# An antibody Fv against an archaeal ferredoxin-type domain

The target is a 4Fe-4S ferredoxin-type domain-containing protein from the DPANN group of archaea. The site combines an exposed loop, neighbouring short helices and a lysine-rich stretch that leads into a proline-containing turn.

Target sequence: MADKKIYKIVYDKGKCIGAANCVQVAPDTWELDKDGLAKAKKVTFTDEELDKQLKAAKSCPTHAISIVGPDGKKIV

Starting Fv: VH: QVQLVQSGAEVKKPGASVKVSCKVSGYTSSRSVDHWVRQAPGKGLEWMGGFARKIREPIYAQKFQGRVTMTEDTSTDTAYMELSSLRSEDTAVYYCATSPPGPNWFDRLDPWGQGTLVTVSS VL: QSVVTQPPSVSAAPGQKVTISCSGSSSNIGLFAVSWYQQLPGTAPKLLIYDNNKRASGIPDRFSGSKSGTSATLGITGLQTGDEADYYCGTTDIDSSPVVFGGGTKLTVL

All structures and binding outcomes described here are computed, and none has been measured. Numbering is sequential along each chain. Antibody residues are marked VH or VL, and unmarked residues belong to the target.

At the start, VH CDR-H2 and CDR-H3 surround Ile17 and its loop, while VL meets the helical residues Asn21, Val25, Lys55 and Ser59. Each variant is made from the best design so far and compared with it.

## The VH loops around Ile17

VH K54R + G102K improves predicted binding. VH Arg54 keeps the lysine's contact with Leu37 and its hydrogen bond to the Cys16 backbone, and adds one to the Gly14 backbone, as suits a guanidinium group with several donors. VH Lys102 only grazes Gly18, and VH Asn104 loses its backbone bond to Ala19. The arginine is the likelier contributor, though it is not tested alone. Both edits are carried forward.

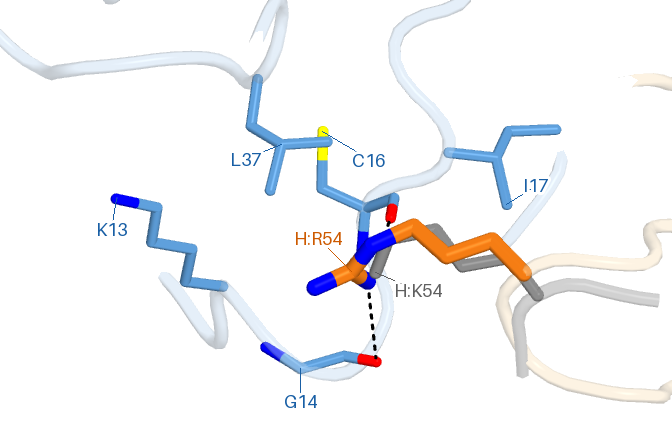
VH K54R beside Gly14, Cys16 and Leu37, with the old side chain gray, the new one orange and target residues blue. In every panel, a dashed line is a polar contact in that particular model; the discussion ignores those that don't recur across predictions.

With VH I55Q + P103W, predicted affinity is much lower. VH Gln55 bonds to the Cys16 backbone but gives up the isoleucine's contact with Thr62, and VH Arg54 loses its bond to Gly14. VH Trp103 reaches beyond Leu32 to Ala20 and Val23, yet removing the proline may unsettle CDR-H3.

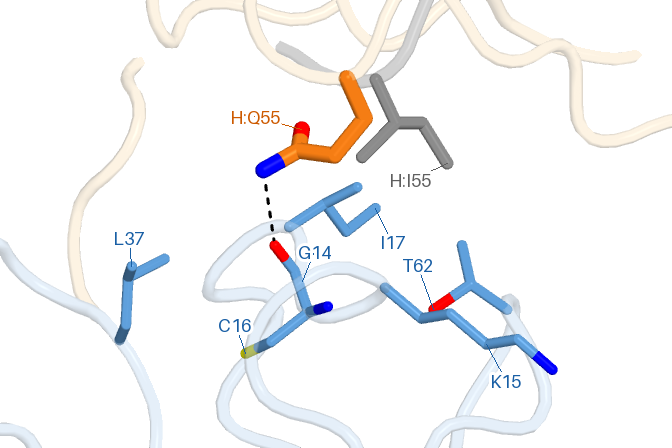
VH I55Q among Lys15, Cys16, Ile17 and Thr62.

VH A52W + P103F comes out far behind in the prediction. No reliable binding arrangement emerges, so the new contacts cannot be read. Tryptophan may be too large where VH Ala52 sits against Ile17, and an aromatic ring again replaces VH Pro103.

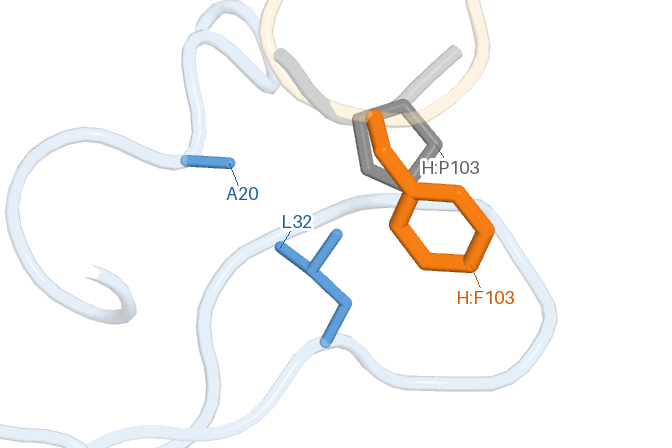
VH P103F with Ala20 and Leu32.

VH I55V + K102R + VL A33D is expected to hurt. The shorter VH Val55 still touches Lys15 and Ile17 but, like glutamine, misses Thr62. VH Arg102 remains marginal, and VL Asp33 bonds to Gln24 through its side chain where alanine used its backbone. Any of the edits could contribute.

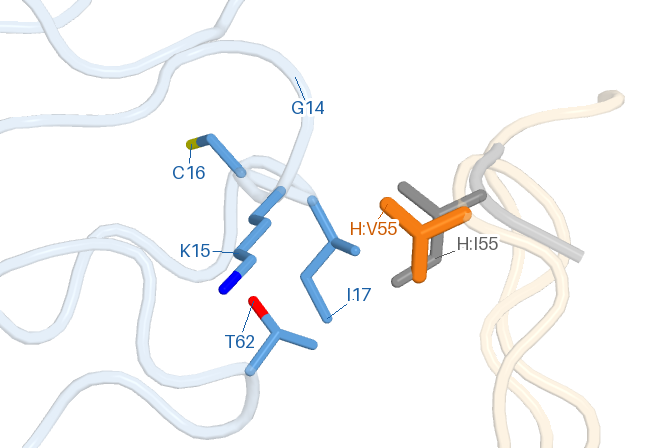
VH I55V near Lys15, Ile17 and Thr62.

Predicted affinity is higher with VH P100L + K102G. Neither new residue has a lasting contact with the target, so contacts do not explain the gain; a change in CDR-H3 shape or flexibility is possible. This becomes the best design so far, with the original glycine restored at VH 102.

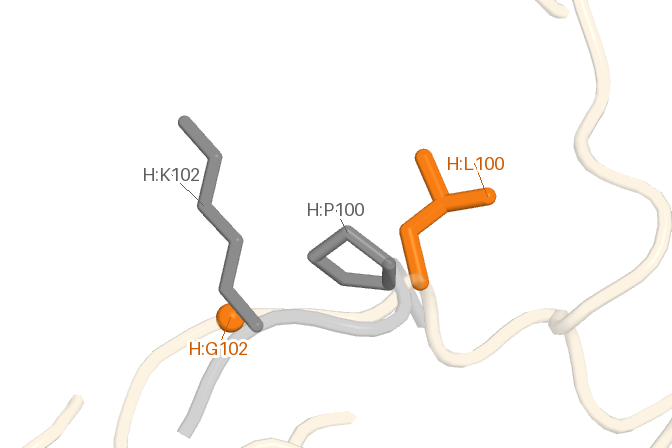
VH K102G and P100L, with no target residue close enough to be drawn.

## Pro61 and the helices facing VL

VH F106M + VL I94Q reduces predicted binding. The ring of VH Phe106 spans Ile17, Ala19 and Pro61, whereas methionine lets go of Pro61. VL Gln94 retains Lys55 but loses Lys58. Both edits plausibly weaken nonpolar packing, which lysines can also offer through their hydrocarbon stems.

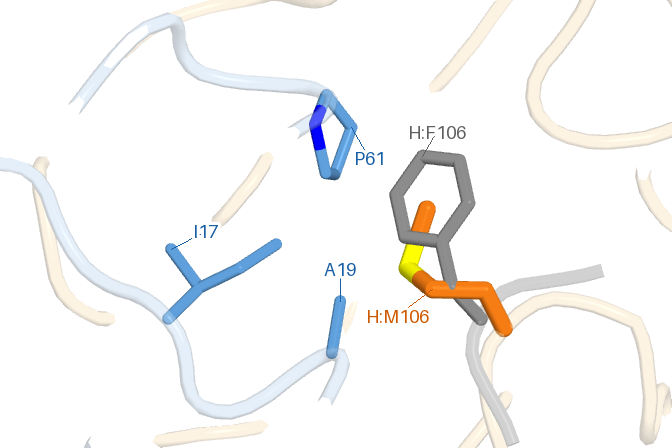
VH F106M with Ile17, Ala19 and Pro61.

VL F32I + A33S + V99I comes out ahead in the prediction. The smaller VL Ile32 stays against Asn21 and Gln24 but releases Val25 and Ser59, while VL Leu31 now rests on Val25 and Lys55. VL Ser33 adds a side-chain hydrogen bond to Gln24 alongside the backbone one, and VL Ile99 stays off the target. CDR-L1 seems to fit the helices better, and all three edits are kept.

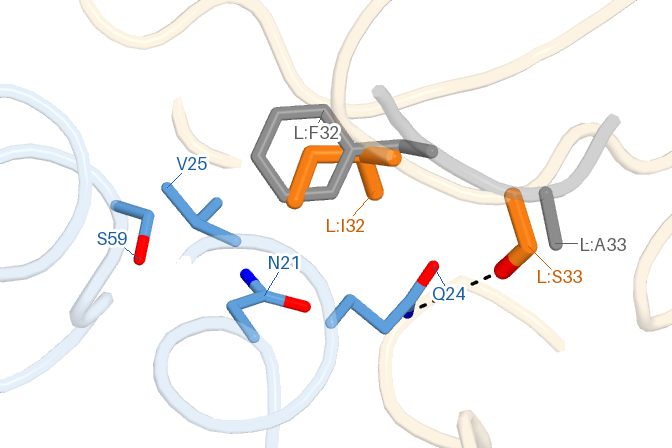
VL F32I and A33S against Asn21, Gln24, Val25 and Ser59.

For VL L31E + I94E + P98F, predicted affinity is lower. VL Glu31 trades packing against Val25 and Lys55 for a salt bridge to Lys52, and VL Glu94 pairs with Lys55 and gains a backbone bond to Ser59. However, VL Phe98 leaves Pro61, the VL Asp95 salt bridge to Lys58 breaks, and VL Ser33 loses its side-chain bond to Gln24. The new, probably exposed, ion pairs apparently fail to compensate.

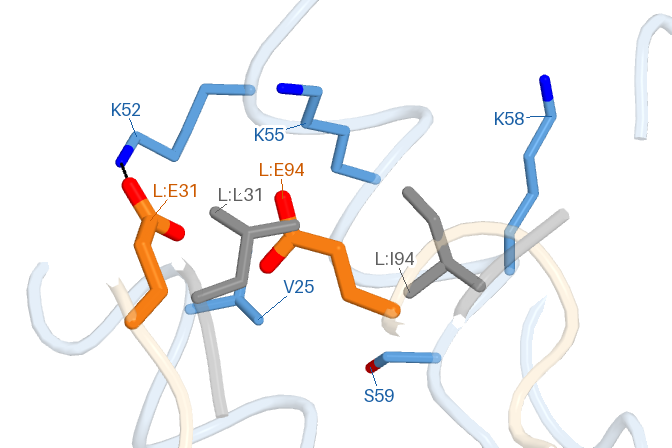
VL I94E and L31E near Val25, Lys52, Lys55, Lys58 and Ser59.

VH R54K + VL P98R falls behind in the prediction. VH Arg54 by now bonds to the backbone of Lys13 and Cys16, and lysine keeps only the Cys16 bond. VL Arg98 leaves Pro61, and the same VL Asp95 and VL Ser33 interactions disappear. These recurring losses suggest that VL Pro98 helps position the VL loops.

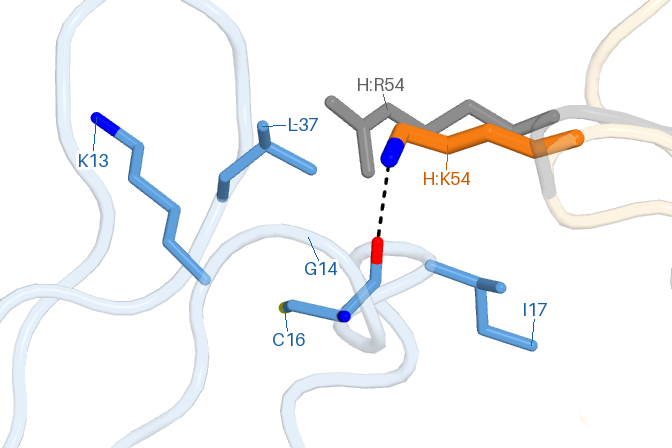
VH R54K beside Lys13, Cys16, Ile17 and Leu37.

VL L31I + S33H leaves predicted binding essentially unchanged. VL Ile31 covers Val25 and Lys55 as leucine does, and VL His33 preserves the hydrogen bonds to Gln24 while also leaning against it. Some VH packing against Ile17, Ala19 and Gln24 is lost. The edits appear tolerated but are not adopted.

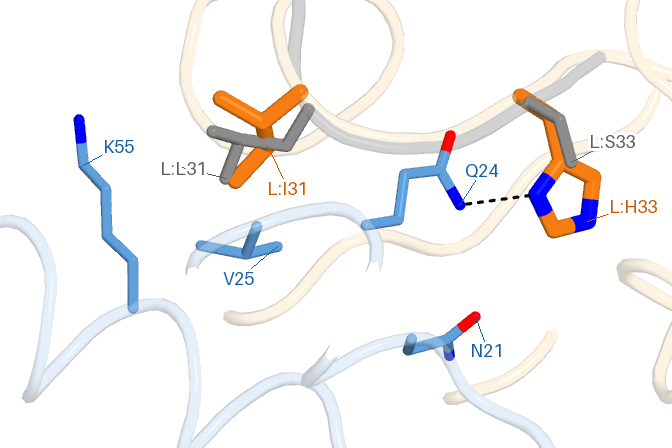
VL L31I and S33H with Gln24, Val25 and Lys55.

VL T92R + I94E is expected to hurt severely. VL Thr92 hydrogen-bonds to Asn21, which arginine merely brushes. VL Glu94 forms no salt bridge this time and largely abandons the isoleucine's packing against Lys55, Lys58 and Ser59. Contacts with Gln24 also dwindle, suggesting that a long charged residue at VL 92 disturbs the wider fit.

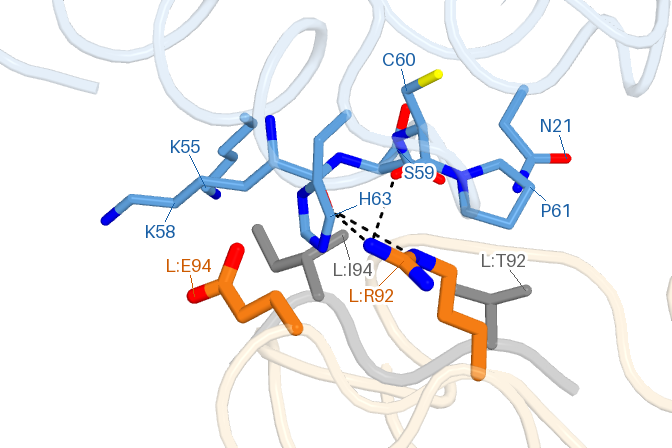
VL T92R and I94E near Asn21, Lys55, Lys58 and Ser59.

## Across the shared VH and VL surface

Predicted binding is reduced by VH A52L + N104D + VL S26T. VH Asp104 keeps a hydrogen bond to Gln24 but loses the asparagine's packing, and VL Thr26 remains peripheral. VH Leu52 still meets Ile17, yet VH Ile55 loses Lys15 and Thr62, and VH Ile59 loses Pro61. Extra bulk at VH 52 may push CDR-H2 away, which would also fit the tryptophan result.

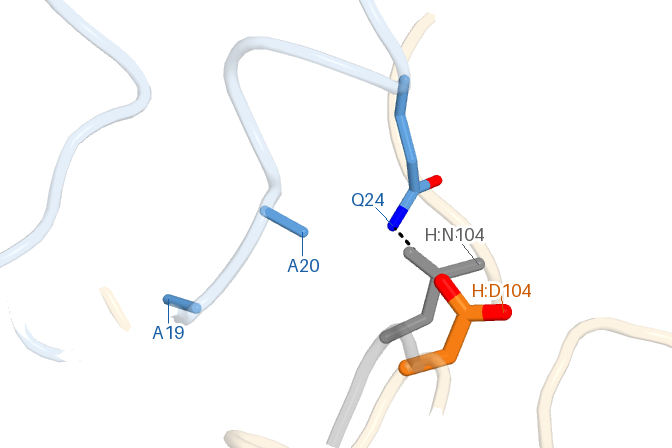
VH N104D beside Ala19, Ala20 and Gln24.

VH F106H + VL S33T gives lower predicted affinity. The more polar VH His106 leaves Ile17, Ala19 and Pro61 and only skims Asn21. VL Thr33 touches Gln24 and keeps the backbone bond, but not the side-chain one. Together with the methionine variant, this suggests that the patch prefers a nonpolar ring.

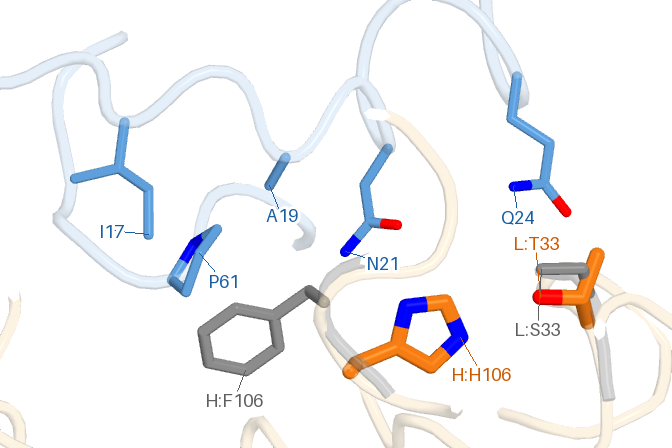
VH F106H and VL S33T with Ile17, Ala19, Asn21, Gln24 and Pro61.

With VH R54Y + VL I94P, predicted binding is about the same. VH Tyr54 exchanges the arginine's hydrogen bonds for packing against Ile17 and retains Leu37. VL Pro94 holds Lys58 and Ser59, VL Ser27 takes up Lys55, and VL Ile32 shifts from Asn21 and Gln24 to Val25. New contacts may offset those lost, and the best design so far stands.

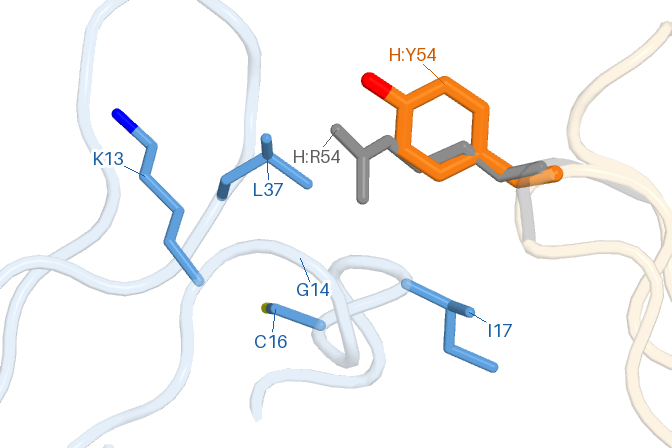
VH R54Y beside Lys13, Cys16, Ile17 and Leu37.

VH R54G + VL D95L comes out behind in the prediction. Glycine offers neither the arginine's hydrogen bonds nor its contact with Leu37, and leucine cannot replace the VL Asp95 salt bridge to Lys58. Both positions disengage, so their separate costs are unknown.

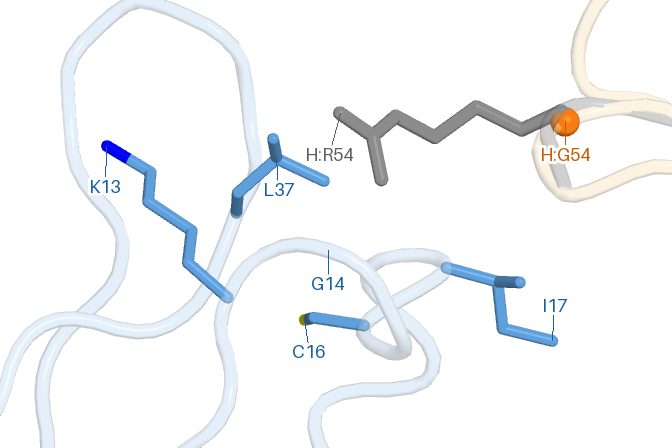
VH R54G near Lys13, Cys16 and Leu37.

VH W105F + D107T makes little difference to predicted affinity. VH Phe105 covers Ile17, Gly18 and Ala19 like tryptophan, but lacks the indole NH that bonds to the Gly18 backbone. VH 107 stays out of contact. Aromatic coverage seems to matter more than that bond, and neither edit is kept.

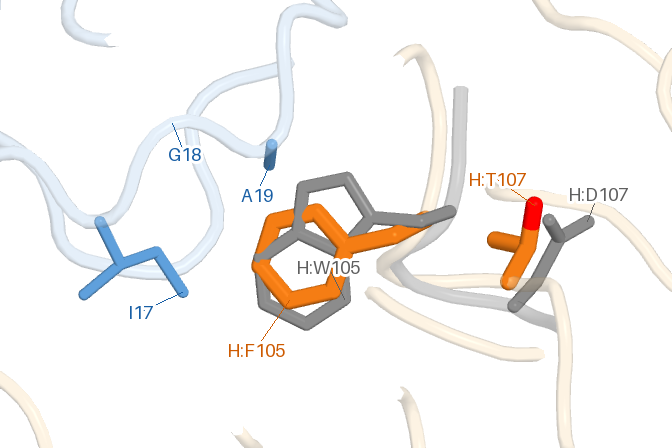
VH W105F and D107T, shown with Ile17, Gly18 and Ala19.

VL S26A + I32R lowers predicted affinity. VL Ala26 gives up a faint contact with Lys55. VL Arg32 gains hydrogen bonds to Asn21 and the Ala19 backbone, but VH Asn104 loses Gln24, and VL Leu31 moves from Val25 to Gln24. The long side chain may win its bonds by displacing its neighbours.

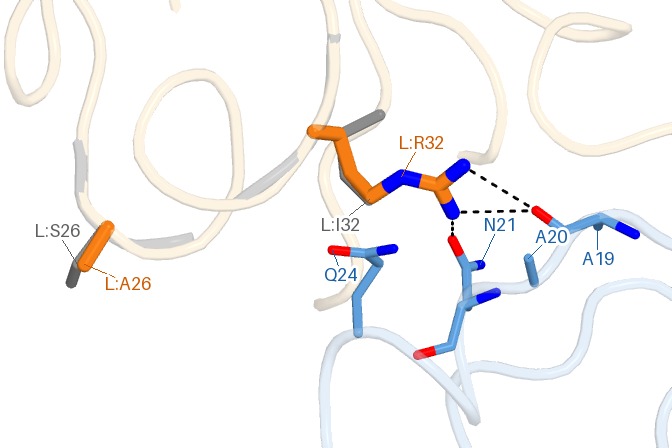
VL I32R and S26A with Ala19, Asn21 and Gln24, the old binder laid onto the new pose.

## The interface as a whole

The best design overall carries VH K54R + P100L and VL F32I + A33S + V99I. It comes out far ahead of the starting Fv in the prediction, with a confidently modelled interface.

Final Fv: VH: QVQLVQSGAEVKKPGASVKVSCKVSGYTSSRSVDHWVRQAPGKGLEWMGGFARRIREPIYAQKFQGRVTMTEDTSTDTAYMELSSLRSEDTAVYYCATSLPGPNWFDRLDPWGQGTLVTVSS VL: QSVVTQPPSVSAAPGQKVTISCSGSSSNIGLISVSWYQQLPGTAPKLLIYDNNKRASGIPDRFSGSKSGTSATLGITGLQTGDEADYYCGTTDIDSSPIVFGGGTKLTVL

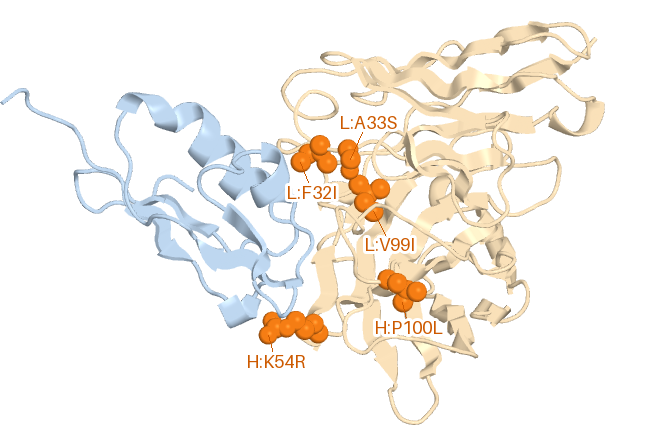
The final complex, with the target pale blue, the binder pale orange and side chains that differ from the start as orange spheres.

The predictions favor nonpolar coverage of Ile17, Ala19, Pro61 and Thr62: an aromatic residue at VH 105, phenylalanine at VH 106, isoleucines at VH 55 and 59, and a small residue at VH 52. At VH 54 they favor a large side chain reaching Leu37, either arginine bonding to the loop backbone or possibly tyrosine.

On the helices, they favor aliphatic residues at VL 31, 32 and 94, with hydrogen bonds from VL Thr92 to Asn21 and from VH Asn104 and VL Ser33 (or histidine) to Gln24. VL Asp95 supplies the salt bridge to Lys58, and VL Pro98 rests against Pro61.

Because edits were made in groups, these preferences remain inferences. The predictions argue against bulk at VH 52, aromatics at VH 103, replacing VL Pro98, arginine at VL 32 or 92, and giving up existing packing for new charged or polar contacts.